# Tuning a minibinder against archaeal ribosomal protein uL6

The target was uL6, a protein of the large ribosomal subunit in Archaea. The binding site spanned several strands and their neighbouring loops.

Target sequence: MVKIAFFKEELEIPDGVKVTLEGNHQIRVKGPNGNIKKDFSHIRGIKVSVKDKKVIFSTNFPKSGTLALTKTVVSIINNLIIGVQTNYKYVSKIAYSHFPCSIRIDKKNKRLFVENFLGERAPRSSKYPDNVKVELKGDDVYFIGPDKELLGQSAANVKMACKIRKKDPRVFQDGVYLYKKQLGEEVFWEIT

Starting minibinder, 63 residues: GYSLAEYRRMYENQLGYEARLEDDIAELSGSDDPDDQAQARYLRRILPRVRRFIRELERKINQ

Predicted starting complex, target first:
Amino acid sequence: MVKIAFFKEELEIPDGVKVTLEGNHQIRVKGPNGNIKKDFSHIRGIKVSVKDKKVIFSTNFPKSGTLALTKTVVSIINNLIIGVQTNYKYVSKIAYSHFPCSIRIDKKNKRLFVENFLGERAPRSSKYPDNVKVELKGDDVYFIGPDKELLGQSAANVKMACKIRKKDPRVFQDGVYLYKKQLGEEVFWEIT
Amino acid sequence: GYSLAEYRRMYENQLGYEARLEDDIAELSGSDDPDDQAQARYLRRILPRVRRFIRELERKINQ
């Protein structure tokens, strides 16, 4: 294994996007379609600076784990820079066989309710964060926002809320399943 | 299959869902929000399927 004395990577900040450093290893990315703050205080040994329309990430004498985490931070910030310009959309499908079900959105409390899931009286529910917008289009559920990690978590939350526990899952396939990911209207991932 | 007790529980639950759908459709149809109108149209497609299933459950129970 080659020991690295210094690692550096840069991200360009496009026009219309601002990246600011807020103490305690917090990075804010603001653009025309989003304003997201990320907290990286759990990652040690990474220096971040903003200069000349660039975000600069550096680390000196990184342990192998620190190097991997640095590259992850770079990737997360890059995705946010893209997402605050043009929001991502993650699309889940409502699937059922016997019990037709529907989703109700409680925007005030940021909760989704899957009504009539497996014919149950009590709805299945999950939360989504403030910076994720949820839209219903037929049996499609759209999770929309600049932070695709939060969109993924929101889709996973409703999927896990609909986990079938008392029945054979090979027979009962009801659920809410992520099947498509978009940047704006451009699809970049879809289950076939 | 399901037991008779299971069919009766399903039936009662579906009657409750039918009533909620009717209430939601009425409320959404009265809204000025285009998204609410679209949801009302979707729920109007769901309601007949629930009603058909309710009648199917009635047949199983009264069997």
């Amino acid at each position: 294994m080659v020991k690295i004395a210094f690692f550096k990577e840069e991200l360009e900040i496009p026009d219309g996007v601002k990246v600011t450093l807020e103490g305690n290893h917090q990075i804010r990315v603001k653009g025309p379609n989003g304003n997201i703050k990320k907290d990286f205080s759990h990652i040690r040994g990474i220096k971040v600076s903003v200069k000349d329309k660039k975000v600069i990430f550096s680390t000196n004498f990184p342990k192998s784990g620190t190097l991997a985490l640095t590259k992850t931070v770079v990737s997360i910030i890059n995705n946010l820079i893209i997402g605050v310009q043009t929001n991502y959309k993650y699309v889940s499908k409502i699937a059922y066989s016997h019990f037709p079900c529907s989703i109700r959105i409680d925007k005030k409390n940021k909760r989704l309710f899957v009504e009539n899931f497996l014919g149950e009286r009590a709805p299945r529910s999950s939360k989504y964060p403030d910076n994720v917008k949820v839209e219903l289009k037929g049996d499609d559920v759209y999770f929309i926002g600049p932070d695709k990690e939060l969109l993924g978590q929101s889709a996973a939350n409703v999927k896990m809320a609909c986990k079938i526990r008392k029945k054979d899952p090979r027979v009962f396939q009801d659920g809410v399943y992520l099947y498509k990911k978009q940047l704006g209207e451009e699809v970049f991932w879809e289950i076939t | 299959g399901y037991s008779l007790a299971e069919y009766r529980r399903m039936y009662e639950n579906q009657l409750g869902y039918e009533a909620r759908l009717e209430d939601d459709i009425a409320e959404l149809s009265g809204s000025d929000d285009p998204d609410d109108q679209a949801q009302a149209r979707y729920l109007r497609r769901i309601l007949p399927r629930v009603r058909r299933f309710i009648r199917e459950l009635e047949r199983k129970i009264n069997q």

The binder's first helix lay against target F99, S102 and E115 to R121, while its second met target Y96, F99, P100, I103, G138 and D139. All structures and binding effects described here were computed, not measured. Each candidate was made by mutating the best design so far and was compared with it.

## Y42→F and I46→L

In the binder's second helix, Y42 rested on target G138 and D139, and I46 on target P100. Mutating them was predicted to boost binding, and both changes were carried forward. The new side chains kept the same partners, and binder R49 now also touched P100. The tyrosine hydroxyl was apparently dispensable, though either mutation could have supplied the gain.

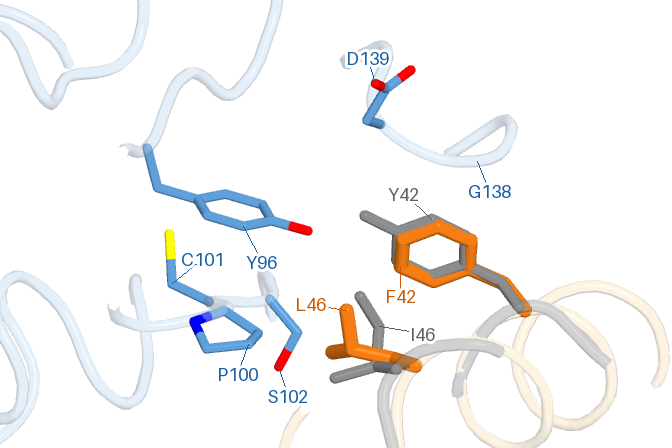
Y42→F and I46→L near target P100, G138 and D139, with old side chains gray, new ones orange and target residues blue. These views use one predicted model apiece and draw its polar contacts as dashes; the text follows the consensus of the predictions, so the two can differ.

## V50→E

Binder V50, a turn further along, also sat against target P100. The glutamate candidate scored below the best design so far. E50 only grazed target P100 and N116, probably because a flexible, charged side chain covers a proline ring less well than compact, nonpolar valine.

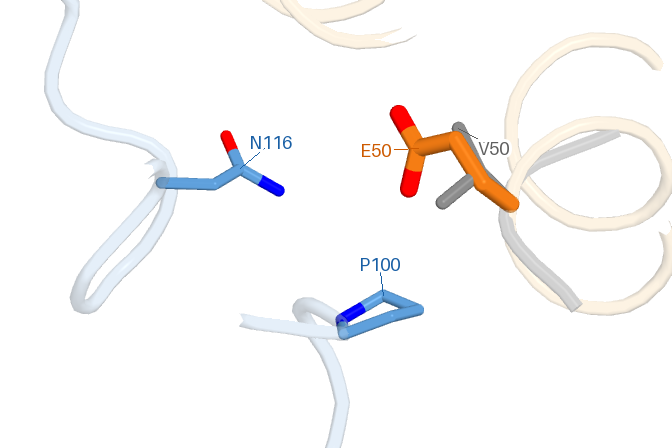
V50→E beside target P100 and N116.

## Y17→F, L43→K and F53→M

Y17, in the first helix, hydrogen-bonded to the backbone and side chain of target S102 and lay against target E115 and N116. Binder L43 brushed S102, and binder F53 rested on target F99. This candidate was inferior by the score.

K43 formed a salt bridge with E115 and M53 reached target H98 as well as F99, but F17 lacked the hydroxyl needed to bond with S102. That loss may have outweighed the gains, along with binder D24 now sitting near the like-charged E115.

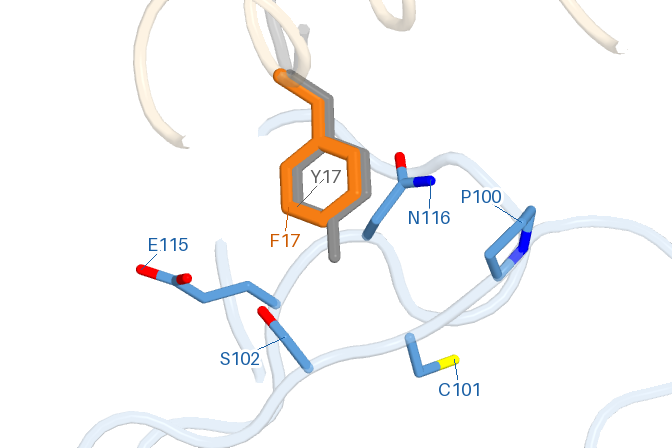
Y17→F with target S102, E115 and N116.

## F42→Q

Binder F42 covered target G138 and D139. Glutamine here was predicted to destabilize the complex. Q42 hydrogen-bonded to the backbone of target L136 and touched G138 but left D139, while binder D35 gained a salt bridge to target K107. A flat ring seemed to suit this loop better, plausibly because glycine leaves the backbone exposed for it to lie on.

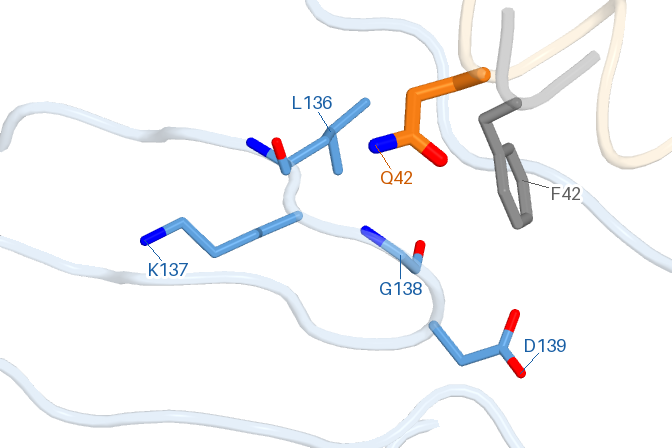
F42→Q beside target L136, G138 and D139.

## D35→N and Q39→T

In the second helix, D35 sat near the like-charged target E135, and Q39 hydrogen-bonded to the backbone of target I103. The pair of mutations was predicted to diminish binding. N35 touched target K137, and T39 bonded to the backbone of target G138 instead. Binder Q14 and R49 lost their packing on target F99 and P100, respectively, so a small shift of the binder may have cost more than removing the repulsion saved.

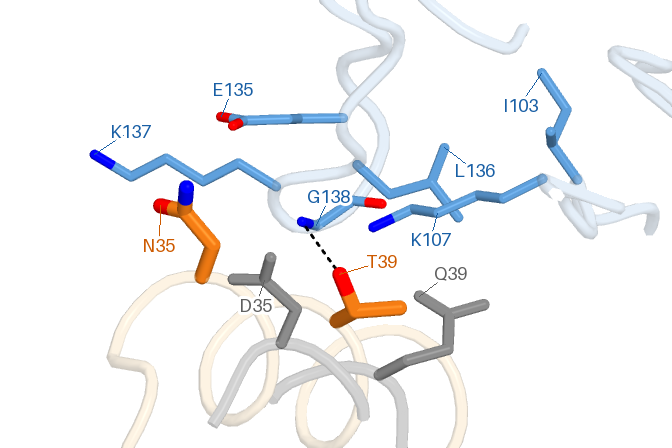
D35→N and Q39→T with target I103, E135, K137 and G138.

## N13→M, L46→F and F53→Y

Binder N13 hydrogen-bonded to target R121 and the backbone of target G119, while binder L46 and F53 lay on target P100 and F99. The candidate scored far below the best design so far. Its placement on the target was too uncertain to read contacts from. Losing asparagine's polar group or crowding the second helix could each have contributed.

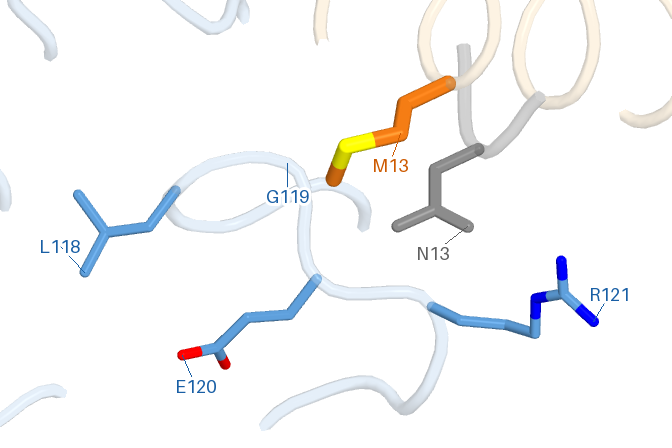
N13→M near target G119 and R121.

## Y17→F and F42→L

Binder Y17 bonded to target S102, and binder F42 lay over target G138 and D139. Together, these mutations were predicted to be severely damaging. F17 still touched target E115 and N116 but had no bond to S102, and L42 moved over to target L136. New salt bridges from binder D35 to target K107 and binder R49 to D139 evidently did not make up for the missing hydroxyl and ring.

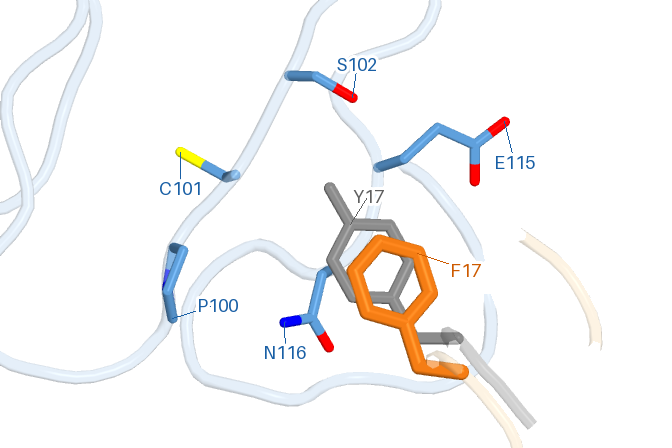
Y17→F among target S102, E115 and N116.

## F53→L

F53, late in the binder's second helix, leaned on target F99. Leucine there proved far superior by the score and was kept. L53 touched target H98 as well as F99, suggesting that a smaller, branched side chain nestled better against this loop. Methionine had reached the same residues, but its accompanying mutations obscured its own effect.

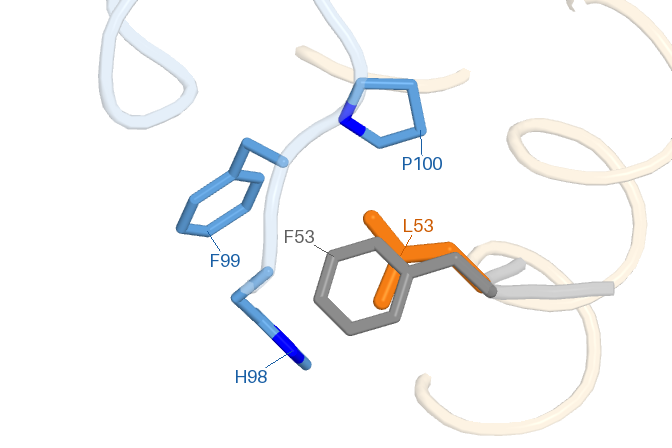
F53→L against target H98 and F99.

## R20→Y

R20, in the binder's first helix, formed a salt bridge with target E115. Tyrosine was predicted to diminish binding sharply. Y20 hydrogen-bonded to target R104 and lay against R104 and E115, but a neutral ring could not pair charges with the glutamate. As the only mutation, it made a good case for the importance of that salt bridge.

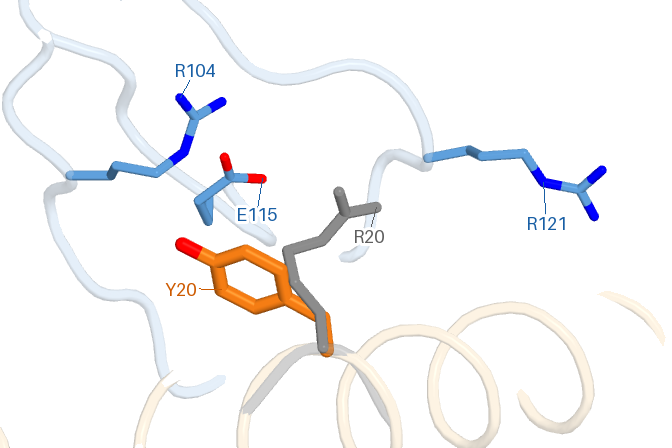
R20→Y with target R104 and E115.

## F42→K and L46→I

Binder F42 rested on target G138 and D139, and binder L46 on target P100. This candidate was far inferior by the score. K42 hydrogen-bonded to the G138 backbone without pairing with D139, and I46 moved to target S102. Binder D35 gained its bridge to target K107, but binder R20 lost target E115, suggesting that the disturbance spread to the first helix.

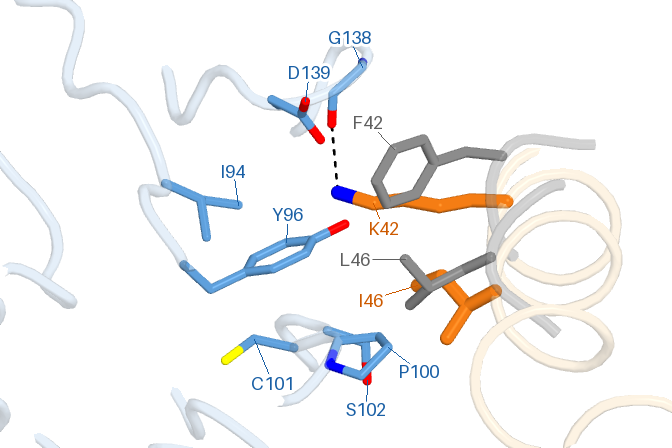
F42→K and L46→I near target P100, S102, G138 and D139.

## E12→R and Q14→M

In the first helix, E12 had no lasting target contact, whereas Q14 touched target F99 and hydrogen-bonded to target N116. The mutations were predicted to destabilize the complex. R12 found no steady partner either, and M14 kept only the F99 contact. Losing the amide's bond to N116 was the likeliest cause, though the charge reversal was not tested separately.

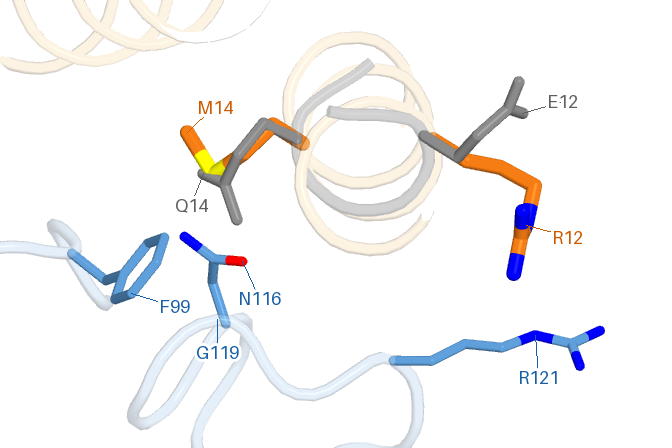
E12→R and Q14→M with target F99 and N116.

## F42→L and R49→I

Binder F42 spanned target G138 and D139, and binder R49 hydrogen-bonded to target Y96. The candidate scored well below the best design so far, a large drop. L42 held only G138, and I49 touched target P100 while binder L46 lost it. Binder Y17 also lost its bond to the target S102 backbone. Leucine again looked a poor stand-in for the ring, although it was never tried alone at 42.

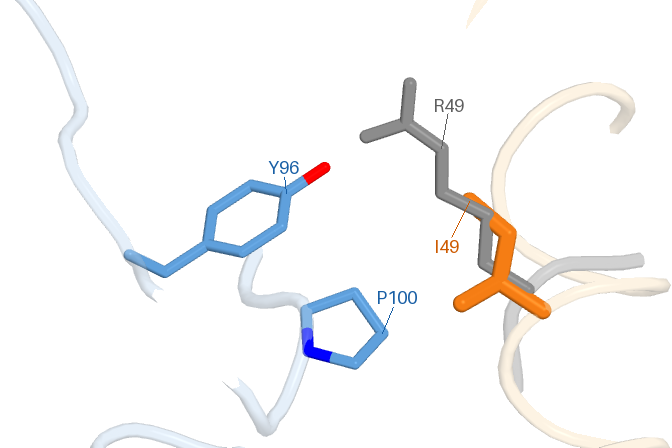
R49→I beside target Y96 and P100.

## L43→R and L46→F

Binder L43 only skimmed target S102, and binder L46 sat on target P100. Enlarging both was predicted to be highly damaging. R43 bonded to the backbone of target I103, and F46 spread across target Y96 and P100 to S102. Although salt bridges appeared elsewhere, binder R20 lost target E115 and binder F42 lost target D139. The added bulk probably pushed the helices out of position.

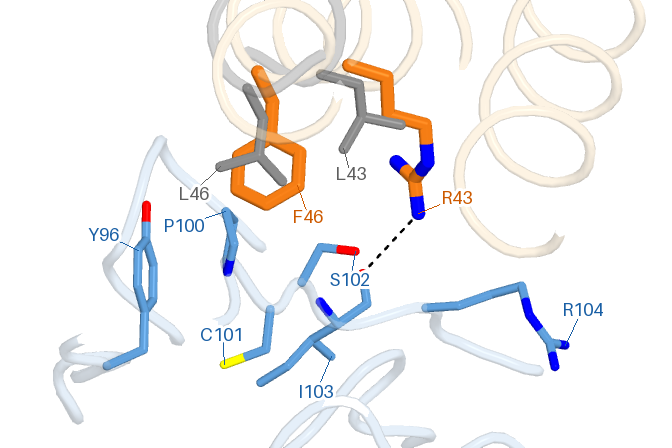
L43→R and L46→F with target Y96, P100, S102 and I103.

## D23→A, D24→Q and F42→H

The first-helix aspartates D23 and D24 had no steady target partners, while binder F42 lay on target G138 and D139. This candidate scored above the best design so far and replaced it.

H42 still rested on G138 and added hydrogen bonds to its backbone and to D139, as a flat but polar ring can. A23 stayed clear of the target, and Q24 lightly touched target R104 and E115. Removing negative charge near E115 may also have helped, so histidine could not take sole credit.

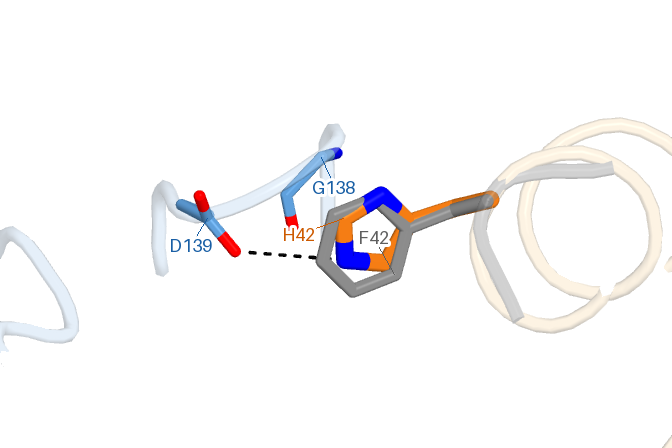
F42→H against target G138 and D139.

## R49→M

Binder R49 lay against target Y96 and hydrogen-bonded to it. Methionine was predicted to be tolerated, with essentially no change, and was not adopted. M49 touched Y96 and target P100, while binder L46 lost P100. Binder N13 gained a bond to target R121, and binder H42 packed against target D139. These exchanges seemed to balance, implying that the Y96 hydrogen bond was replaceable.

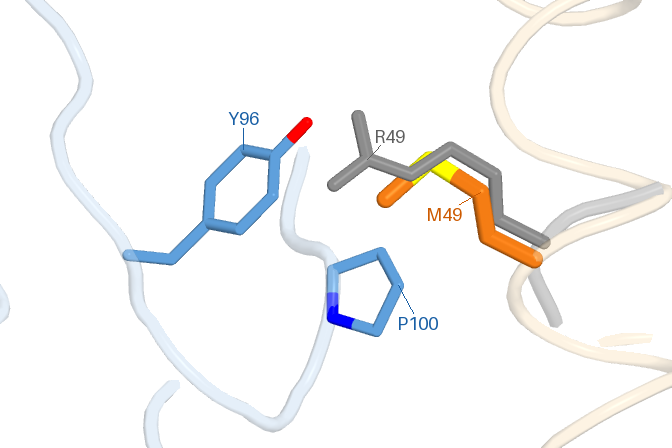
R49→M with target Y96 and P100.

## Y17→R and R49→K

Binder Y17 was bonded to target S102, and binder R49 to target Y96. The candidate was predicted to destabilize the complex greatly. K49 kept the Y96 bond, and R17 bonded to S102 and the target P100 backbone while forming a salt bridge with target E115. However, binder R20 lost E115 and binder L46 lost P100. The new arginine may simply have displaced R20 while giving up tyrosine's ring.

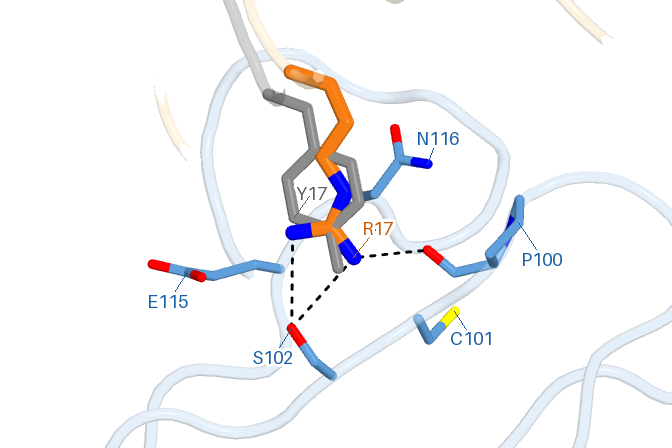
Y17→R among target P100, S102, E115 and N116.

## D32→G, L46→I and R52→E

Binder D32, in the loop between helices, and R52, in the second helix, had no regular target contact; L46 touched target P100. The candidate scored about level with the best design so far, which was retained. G32 and E52 remained uninvolved, and I46 only skimmed target P100 to S102. Isoleucine thus appeared acceptable here, hinting that lysine at 42 had been the larger problem in their earlier pairing.

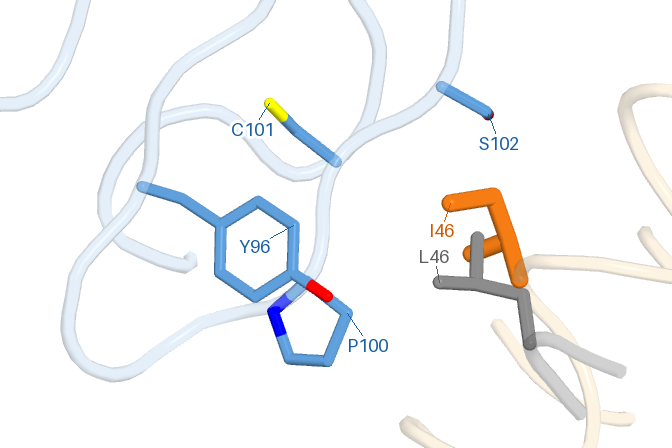
L46→I near target P100, C101 and S102.

## Y17→H and Q39→E

Binder Y17 bonded to target S102 and lay on target E115 and N116, while binder Q39 by now rested on target L136. The mutations were predicted to diminish binding substantially. E39 kept L136, but H17 engaged only N116, and binder R20 lost its salt bridge to E115. Histidine was probably too short to reach S102, and E39 added negative charge near an acidic stretch of the target.

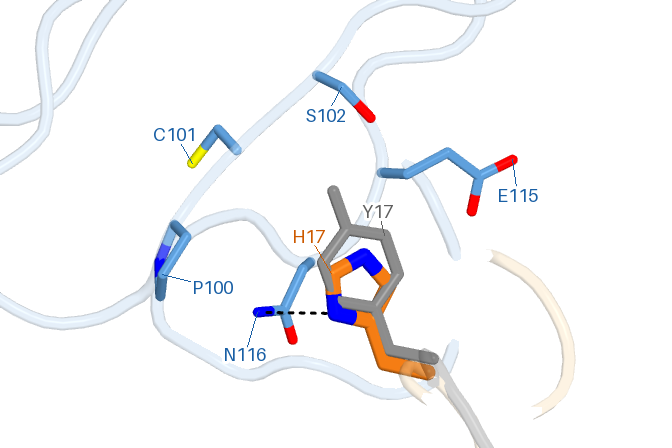
Y17→H with target S102, E115 and N116.

## The resulting design

The best design overall carried D23→A, D24→Q, Y42→H, I46→L and F53→L. It scored far above the starting binder, and its interface was modelled with confidence.

Final sequence: GYSLAEYRRMYENQLGYEARLEAQIAELSGSDDPDDQAQARHLRRLLPRVRRLIRELERKINQ

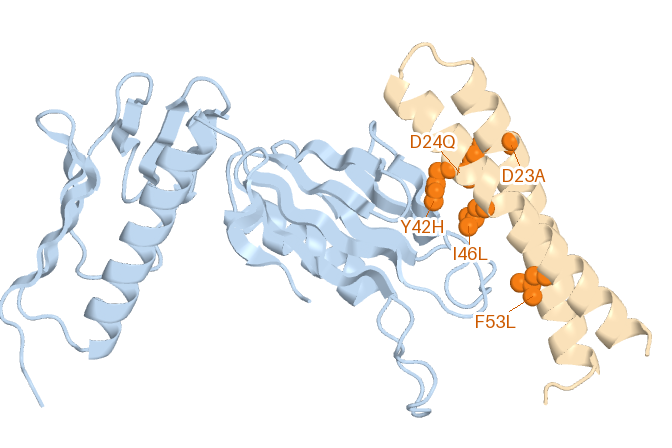
The final complex, with the target pale blue, the binder pale orange and side chains that differ from the start as orange spheres.

## What the predictions favor against uL6

On the binder's first helix, the predictions favor tyrosine at 17, bonded to target S102, and arginine at 20, paired with target E115. Every candidate that replaced Y17 or lost that salt bridge scored lower. Amides at 13 and 14 suit target G119 and N116, while binder M10 helps cover target F99.

On the second helix, they favor medium-sized nonpolar side chains: leucine at 53 against target H98 and F99, the clearest single gain, with V50 and leucine or isoleucine at 46 by target P100. Position 42 prefers a flat ring over target G138 and D139, with histidine offering hydrogen bonds too. Position 49 accepts arginine or methionine against target Y96.

They argue against glutamate at 50, non-aromatic side chains at 42 and, less certainly, extra bulk at 43 and 46. New contacts elsewhere did not rescue any candidate that gave up the S102 bonds or the R20 salt bridge.